# Editing a nanobody against a Bacteroidota alpha/beta hydrolase

The target was an alpha/beta hydrolase from Bacteroidota, possibly a single domain of the full protein.

Target sequence: EQMIALAKMPFDFGDANISKITAPVLIISGDNDGLDKIELIKTYQLLGGAVAADLGAMPKSQLAIVPAQGHVTLMMQTATILNYLDSFLK

Starting nanobody: QVQLVESGGGLVQPGGSLRLSCAASGIGDNPYFMGWYRQAPGKQRELVARSLSDGSTEYADSVKGRFTISRDNDKSTVYLQMNSLKPEDTAVYYCNILTFDDDGFLLKVSWGQGTQVTVSS

Structure prediction before any mutation:
């Protein structure tokens, strides 16, 4: 019931299909991992994210774009990944 | 389909020991991690111990030196040996496994149903 996208491949499920996902999703991407970041942000919005949460409820889905990381180097950042996972899995 | 079968919980006196087991099926070759979380009434779920695919382990500070996680990759089973148990360890303990999906680009989270551990004099 929870999904974690370690962004290795593009999310091209179509906007309507993504909008139907009600399970919390954690997305972790390197800023230079080869994924289109505009499309990544659009995906996060369809999951209910990218809202101003200070005056409302925090969305269930989460996004981390990790600076100065490609795909391979991101997988080596164990402590960073685990910090995000621990918060998400609470 | 991933299936998790937990066992080993129960009632034990302070200072006692329990060994939890979580047998997984349908998880493929190399899960990202296997581990244990716990949740006491009125509290958030917290990490207890995990074993990552690179062989490293991690423990909550509150259990270091008392609990030991181990895994048998051939049987797809993770264990939690809990020694020197305290009343504060009373909680529902959940097995947690992160695996790649069929397409290999998402990690799916699988939780066991939980097993109660009660430490009471």
């Amino acid at each position: 019931e929870q999904m974690i996208a370690l962004a290795k491949m593009p999310f091209d499920f179509g906007d309507a299909n993504i909008s139907k996902i009600t399970a919390p999703v954690l997305i972790i991407s390197g800023d230079n991992d080869g994924l289109d970041k505009i499309e990544l942000i659009k995906t996060y919005q369809l999951l209910g994210g990218a809202v101003a949460a200070d005056l409302g409820a925090m969305p269930k889905s989460q996004l981390a774009i990790v600076p100065a990381q490609g795909h391979v180097t991101l997988m080596m950042q164990t402590a960073t990944i685990l910090n995000y996972l621990d918060s998400f899995l609470k | 389909q991933v299936q998790l079968v937990e066992s080993g919980g129960g009632l034990v006196q302070p200072g006692g020991s329990l060994r939890l087991s979580c047998a997984a099926s349908g998880i493929g070759d190399n899960p990202y991690f296997m581990g244990w979380y716990r949740q006491a009434p009125g509290k958030q779920r917290e990490l207890v111990a995990r074993s990552l695919s690179d062989g490293s382990t991690e423990y909550a500070d509150s259990v270091k030196g008392r609990f030991t996680i181990s895994r048998d990759n051939d049987k797809s089973t993770v264990y939690l040996q809990m020694n020197s148990l305290k009343p504060e360890d009373t909680a529902v303990y959940y097995c947690n496994i992160l695996t790649f999906d069929d397409d290999g680009f998402l990690l799916k989270v699988s939780w066991g149903q939980g097993t109660q551990v009660t430490v009471s004099s």

The site combined a target strand running from Gln2 to Leu6, nearby loop residues such as Lys8, and helical surfaces bearing His71, Met75, Leu82, Asp86 and Leu89. Numbering is sequential along each chain and follows no antibody scheme. Every structure and outcome here was computed, and none was measured. A script made each mutant from the best design so far, called the parent sequence.

## 1. R50N, F105W, L106V

The mutant carrying R50N, F105W and L106V was inferior to the starting sequence by the score and was dropped. In the starting binder, Arg50 of CDR2 lay against target Leu82 and formed a salt bridge with Asp86. In CDR3, Phe105 grazed target Leu6 and Met9, while Leu106 rested on Ala5. The mutant could not be placed reliably. Removing the salt bridge was a plausible cost, but no edit was isolated.

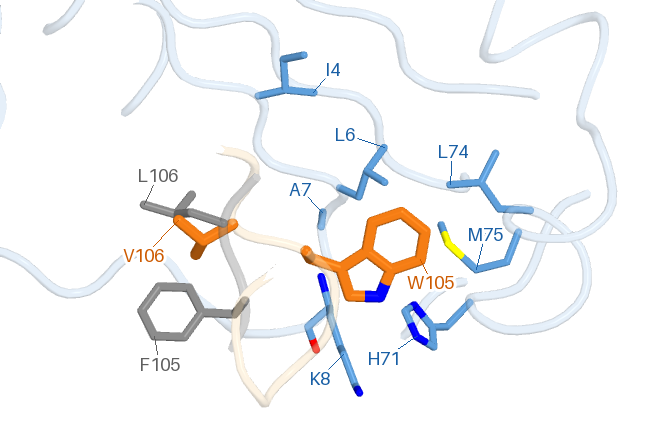
F105W and L106V laid onto the parent's pose near target Leu6, Lys8, His71 and Met75, with old side chains gray, new ones orange and target residues blue. Here and below, any dashes link polar atoms that lie close in one sampled model; a bond that most other predictions lack is treated as absent in the text.

## 2. L52Y, N96G

L52Y with N96G was also inferior by the score, so the parent sequence stayed. Binder Leu52 in CDR2 had leaned on target Leu82, and Asn96 in CDR3 had only brushed target Leu89. With no dependable model of the new complex, crowding by tyrosine could not be distinguished from loosening of the loop by glycine.

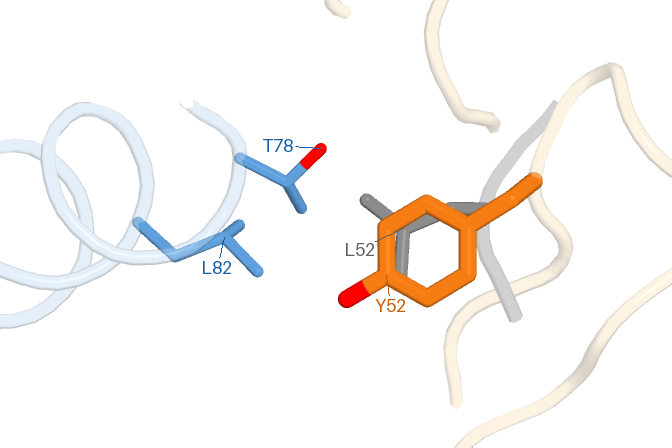
L52Y beside target Thr78 and Leu82.

## 3. Y32V, E58V, V109M

Combining Y32V, E58V and V109M gave an inferior score, and the edits were discarded. Binder Tyr32 in CDR1 had contacted target Ile81. Val109 in CDR3 had made a backbone hydrogen bond with target Gln2 while nestling against Gln2, Ile4 and Leu89. E58V removed a CDR2 negative charge near target Asp86, but any benefit was apparently outweighed. The mutant's position on the target was too uncertain to say more.

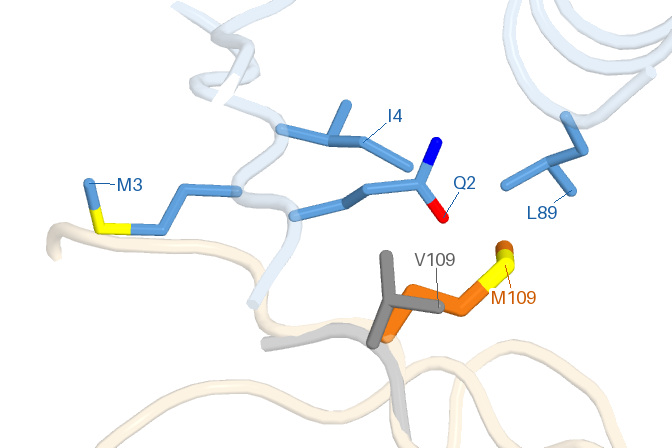
V109M overlaid on the parent's pose, with target Gln2, Met3, Ile4 and Leu89.

## 4. F105Y

F105Y alone was superior by the score and entered the parent sequence. Where phenylalanine had skimmed target Leu6 and Met9, tyrosine packed against Lys8. The added hydroxyl may have suited the ring to this more polar neighborhood. Elsewhere, binder framework Arg45 gained a hydrogen bond to the backbone of target Leu89 and contact with Lys90, and binder Glu58 no longer sat close to the like charge of Asp86.

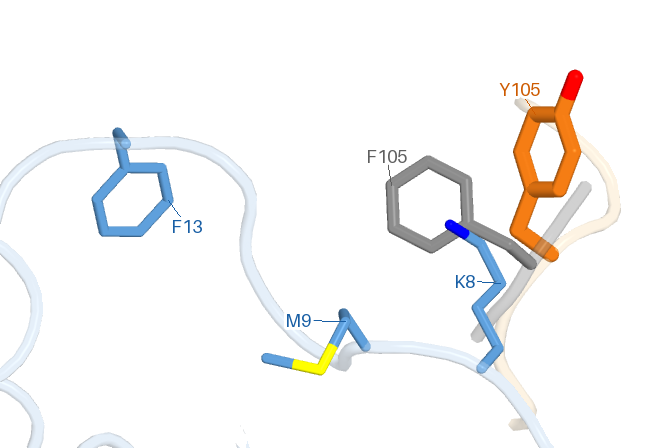
F105Y with target Lys8, Met9 and Phe13.

## 5. V109I

By the score, V109I was inferior to the new parent sequence, and valine was retained. Isoleucine preserved the backbone bond to target Gln2 and the same packing partners. Binder Phe33 gained contact with target Leu85, but Leu98 lost it, while binder Arg45 and Tyr105 parted from target Lys90 and Lys8, respectively. The extra carbon may have shifted the binder at the expense of these other contacts.

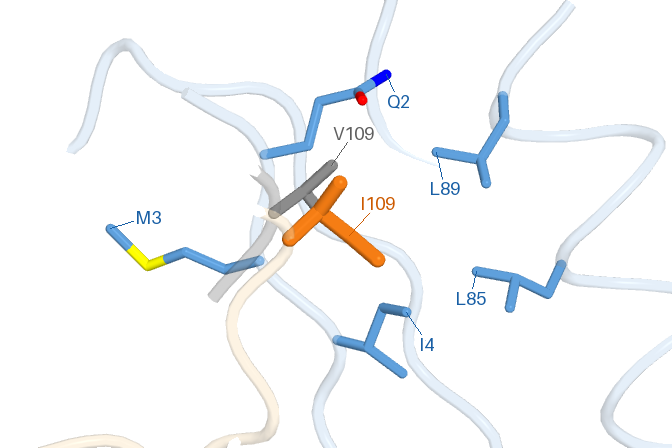
V109I among target Gln2, Ile4, Leu85 and Leu89.

## 6. E58N, L107G

E58N and L107G together proved superior by the score, and both were carried forward. In CDR3, Gly107 gave up leucine's packing against target Ile4 and Leu6 but kept the backbone hydrogen bond to Ile4, which requires no side chain. Binder Asn58, like the glutamate before it, scarcely reached target Leu82, and the close approach to Asp86 had already gone. The contacts did not explain the gain.

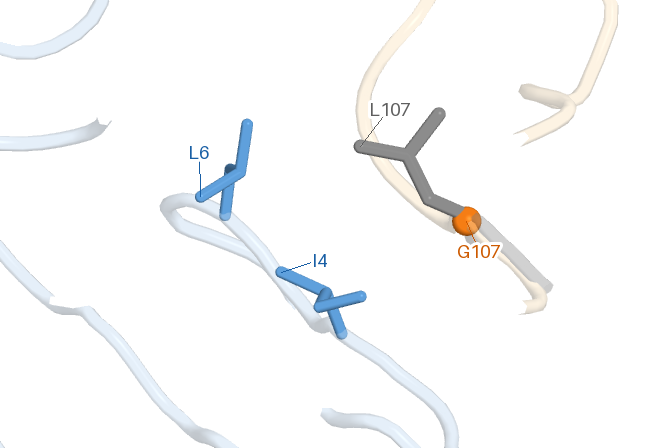
L107G next to target Ile4 and Leu6.

## 7. F33M, F100L, D103F

F33M, F100L and D103F left the score about level and were not adopted. In CDR1, Met33 turned a marginal contact with target Leu82 into real packing. In CDR3, Leu100 lost a faint contact with target Leu6, and position 103 went from grazing Lys8 to grazing Met75. Binder Leu52 and Leu98 came away from target Leu82 and Leu85, so gains and losses may have cancelled.

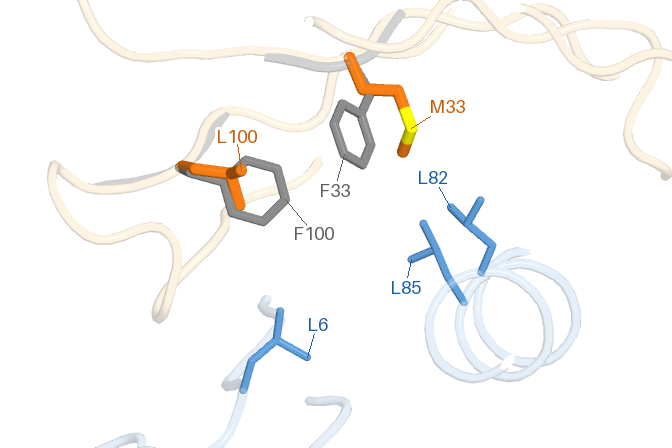
F33M and F100L with target Leu6, Leu82 and Leu85.

## 8. L106R, V109Y

The pair L106R and V109Y was far inferior by the score and was rejected. Binder Leu106 had rested against target Ala5 and Lys8, and Val109 against Gln2 and Leu89. No trustworthy pose emerged. Arginine might have been repelled by Lys8, or tyrosine might have been too large for the space between the target's strand and helix.

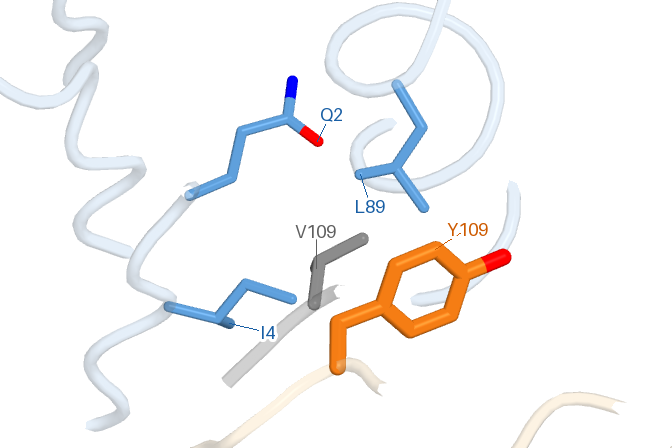
V109Y near target Gln2, Ile4 and Leu89.

## 9. G107V

G107V roughly matched the parent sequence by the score, so glycine remained. Valine held the backbone bond to target Ile4 and added side-chain packing there, while binder Leu52 lost contact with target Leu82. This suggested that position 107 served mainly through its backbone and could accommodate a modest side chain.

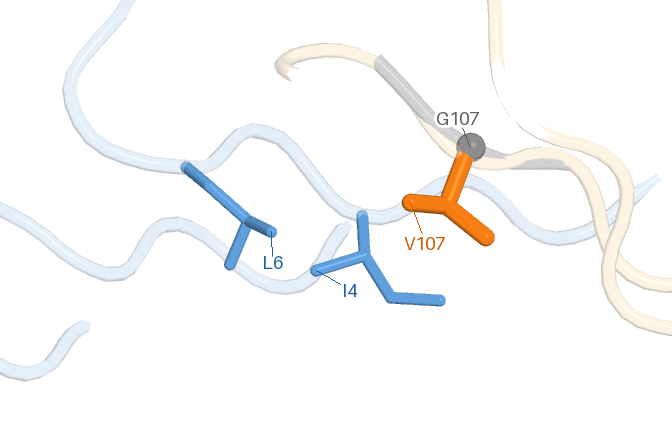
G107V alongside target Ile4 and Leu6.

## 10. Y105I

The score for Y105I was inferior, and tyrosine was kept. In the current parent sequence, Tyr105 packed against target Lys8, His71 and Met75, hydrogen-bonded to His71, and paired its backbone with Leu6. Isoleucine retained only the backbone bond and the Lys8 contact, probably because it lacked the reach and hydroxyl of tyrosine. Binder Lys108 picked up target Glu1, but Leu98 and Val109 lost packing against target Leu85 and Gln2.

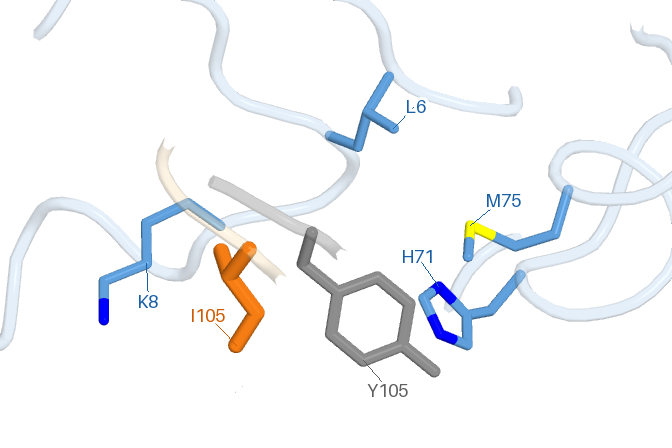
Y105I with target Leu6, Lys8, His71 and Met75.

## 11. G107Y, V109Q

With G107Y and V109Q, the mutant was far inferior by the score and went no further. Both binder positions had formed backbone bonds with the target strand, Gly107 to Ile4 and Val109 to Gln2. A bulky ring, or a polar amide beside target Leu89, could have disturbed this pairing, although there was no reliable structure in which to check.

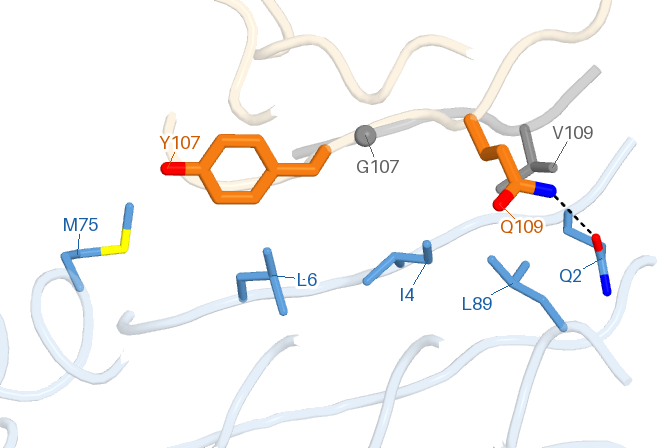
G107Y and V109Q near target Gln2, Ile4, Leu6, Met75 and Leu89.

## 12. N58R, L98D, L106F

N58R, L98D and L106F produced a far inferior score, leaving the parent sequence unchanged. Binder Arg58 gained packing against target Leu82 and hydrogen bonds to Asn83 and the Ala79 backbone. Phe106 kept target Ala5 and exchanged Lys8 for Met3 and Val25. However, Asp98 in CDR3 lost leucine's contacts with target Ile4 and Leu85, and binder Tyr105 lost His71. Placing a charge against a hydrophobic patch was a likely cost, though it was not tested alone.

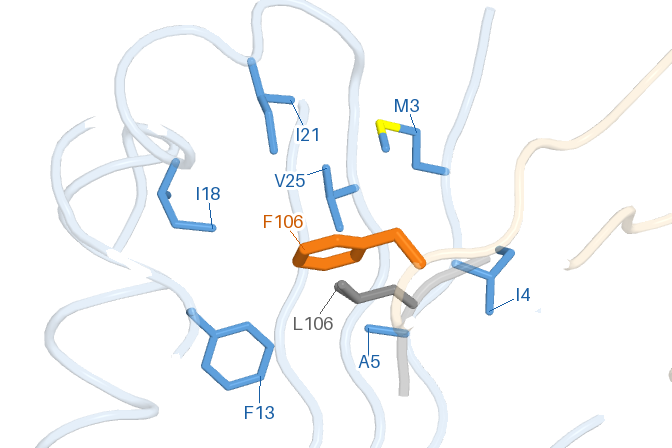
L106F, with the old binder laid onto the new pose, near target Met3, Ala5 and Val25.

## 13. F33L, K108R, V109I

The mutant with F33L, K108R and V109I was superior by the score and became the parent sequence. Binder Arg108 settled against target Met3, which lysine had hardly touched, and Ile109 added Met3 to its contacts with Gln2 and Leu89. Leu33 had no lasting target contact, and binder Leu98 lost Leu85. Since V109I alone had been inferior in an earlier parent, either its effect depended on context or the other edits outweighed it.

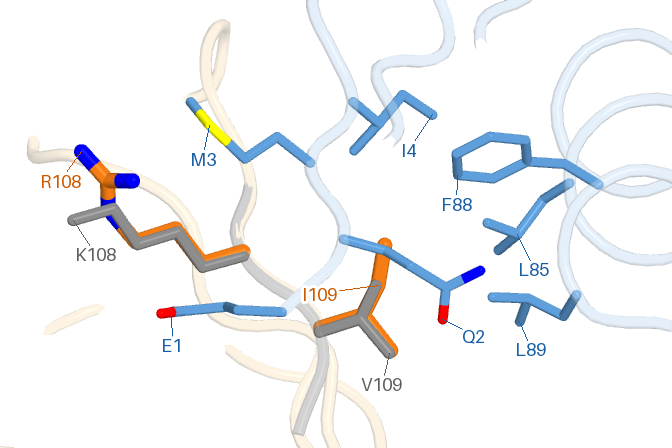
K108R and V109I with target Gln2, Met3, Phe88 and Leu89.

## 14. T99V

T99V made essentially no difference to the score and was not kept. Neither threonine nor the similarly shaped valine engaged the target consistently from this CDR3 position, which fitted the neutral result.

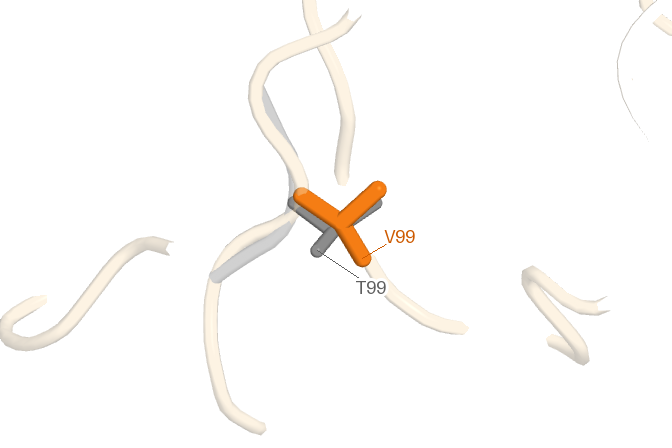
T99V, with no target residue near enough to draw.

## 15. D29F

D29F scored on a par with the parent sequence, which was retained. This CDR1 position made no stable target contact with either side chain, which may explain why so large a chemical change mattered so little. Elsewhere, binder Ile109 traded target Met3 for Phe88.

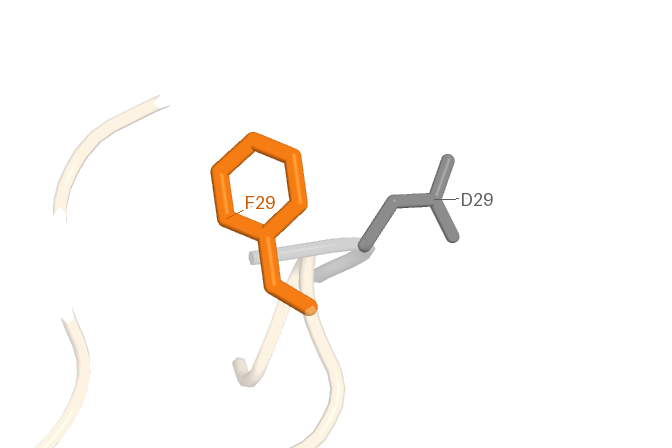
D29F, with no target residue within drawing distance.

## 16. F100W, Y105H, I109Y

Together, F100W, Y105H and I109Y were far inferior by the score and were set aside. Binder Phe100 had by now been packing against target Leu6, Tyr105 had reached His71 and Met75, and Ile109 had lain against Gln2, Met3 and Leu89. The mutant yielded no credible pose. Tyrosine at 109 again accompanied a large decline, but the shorter histidine or larger tryptophan could also have contributed.

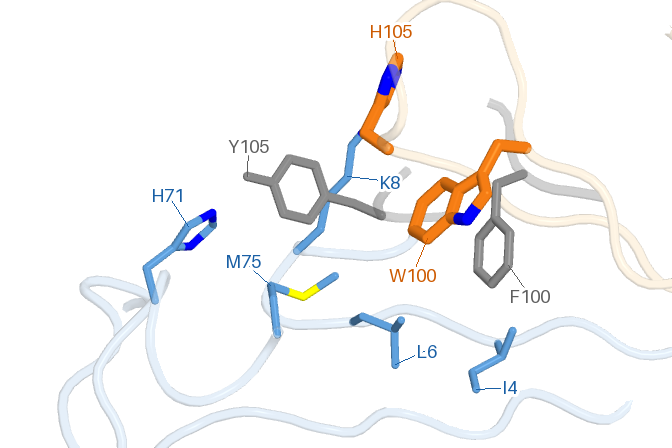
F100W and Y105H superimposed on the parent's pose, with target Leu6, Lys8, His71 and Met75.

## The final design

Mutant 13 was the best overall, carrying F33L, E58N, F105Y, L107G, K108R and V109I. It was far superior to the start by the score, and its interface was predicted with moderate confidence.

Final sequence: QVQLVESGGGLVQPGGSLRLSCAASGIGDNPYLMGWYRQAPGKQRELVARSLSDGSTNYADSVKGRFTISRDNDKSTVYLQMNSLKPEDTAVYYCNILTFDDDGYLGRISWGQGTQVTVSS

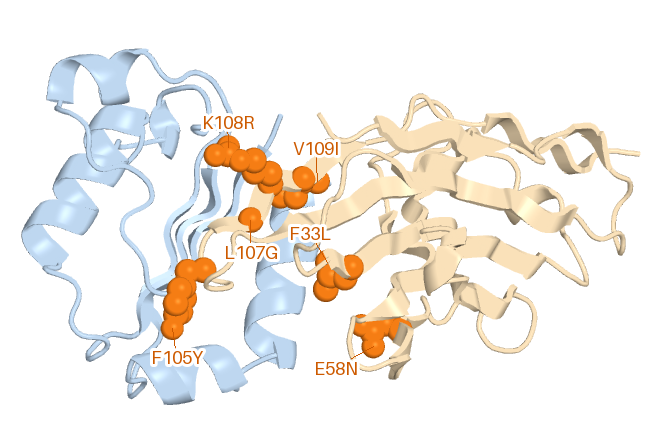
The whole final complex, with the target pale blue, the binder pale orange and side chains that differ from the start as orange spheres.

## What the predictions favored

The predictions favored a CDR3 running alongside the target strand, with binder positions 105, 107 and 109 making backbone hydrogen bonds to target Leu6, Ile4 and Gln2. The clearest side-chain preference was tyrosine at 105, which reached target Lys8, His71 and Met75 and surpassed both phenylalanine and isoleucine in single edits. Glycine or valine suited 107, and valine or isoleucine suited 109 depending on context. Arginine at 108, against target Met3, was supported only in combination.

Hydrophobic binder residues Leu98, Phe100 and Leu106 covered target Ile4, Leu6 and Ala5, while binder Asp101 formed a salt bridge with Lys8. On the helix, binder Arg50 paired with Asp86 and joined Leu52 against Leu82, and framework Tyr37, Arg45 and Trp111 gathered around target Leu89.

The predictions disfavored mutants with bulky or polar residues at 109, tyrosine at 107, a charge at 98 or 106, or loss of Arg50, although each warning came from combined edits. Added contacts did not ensure better predicted binding when existing ones were given up.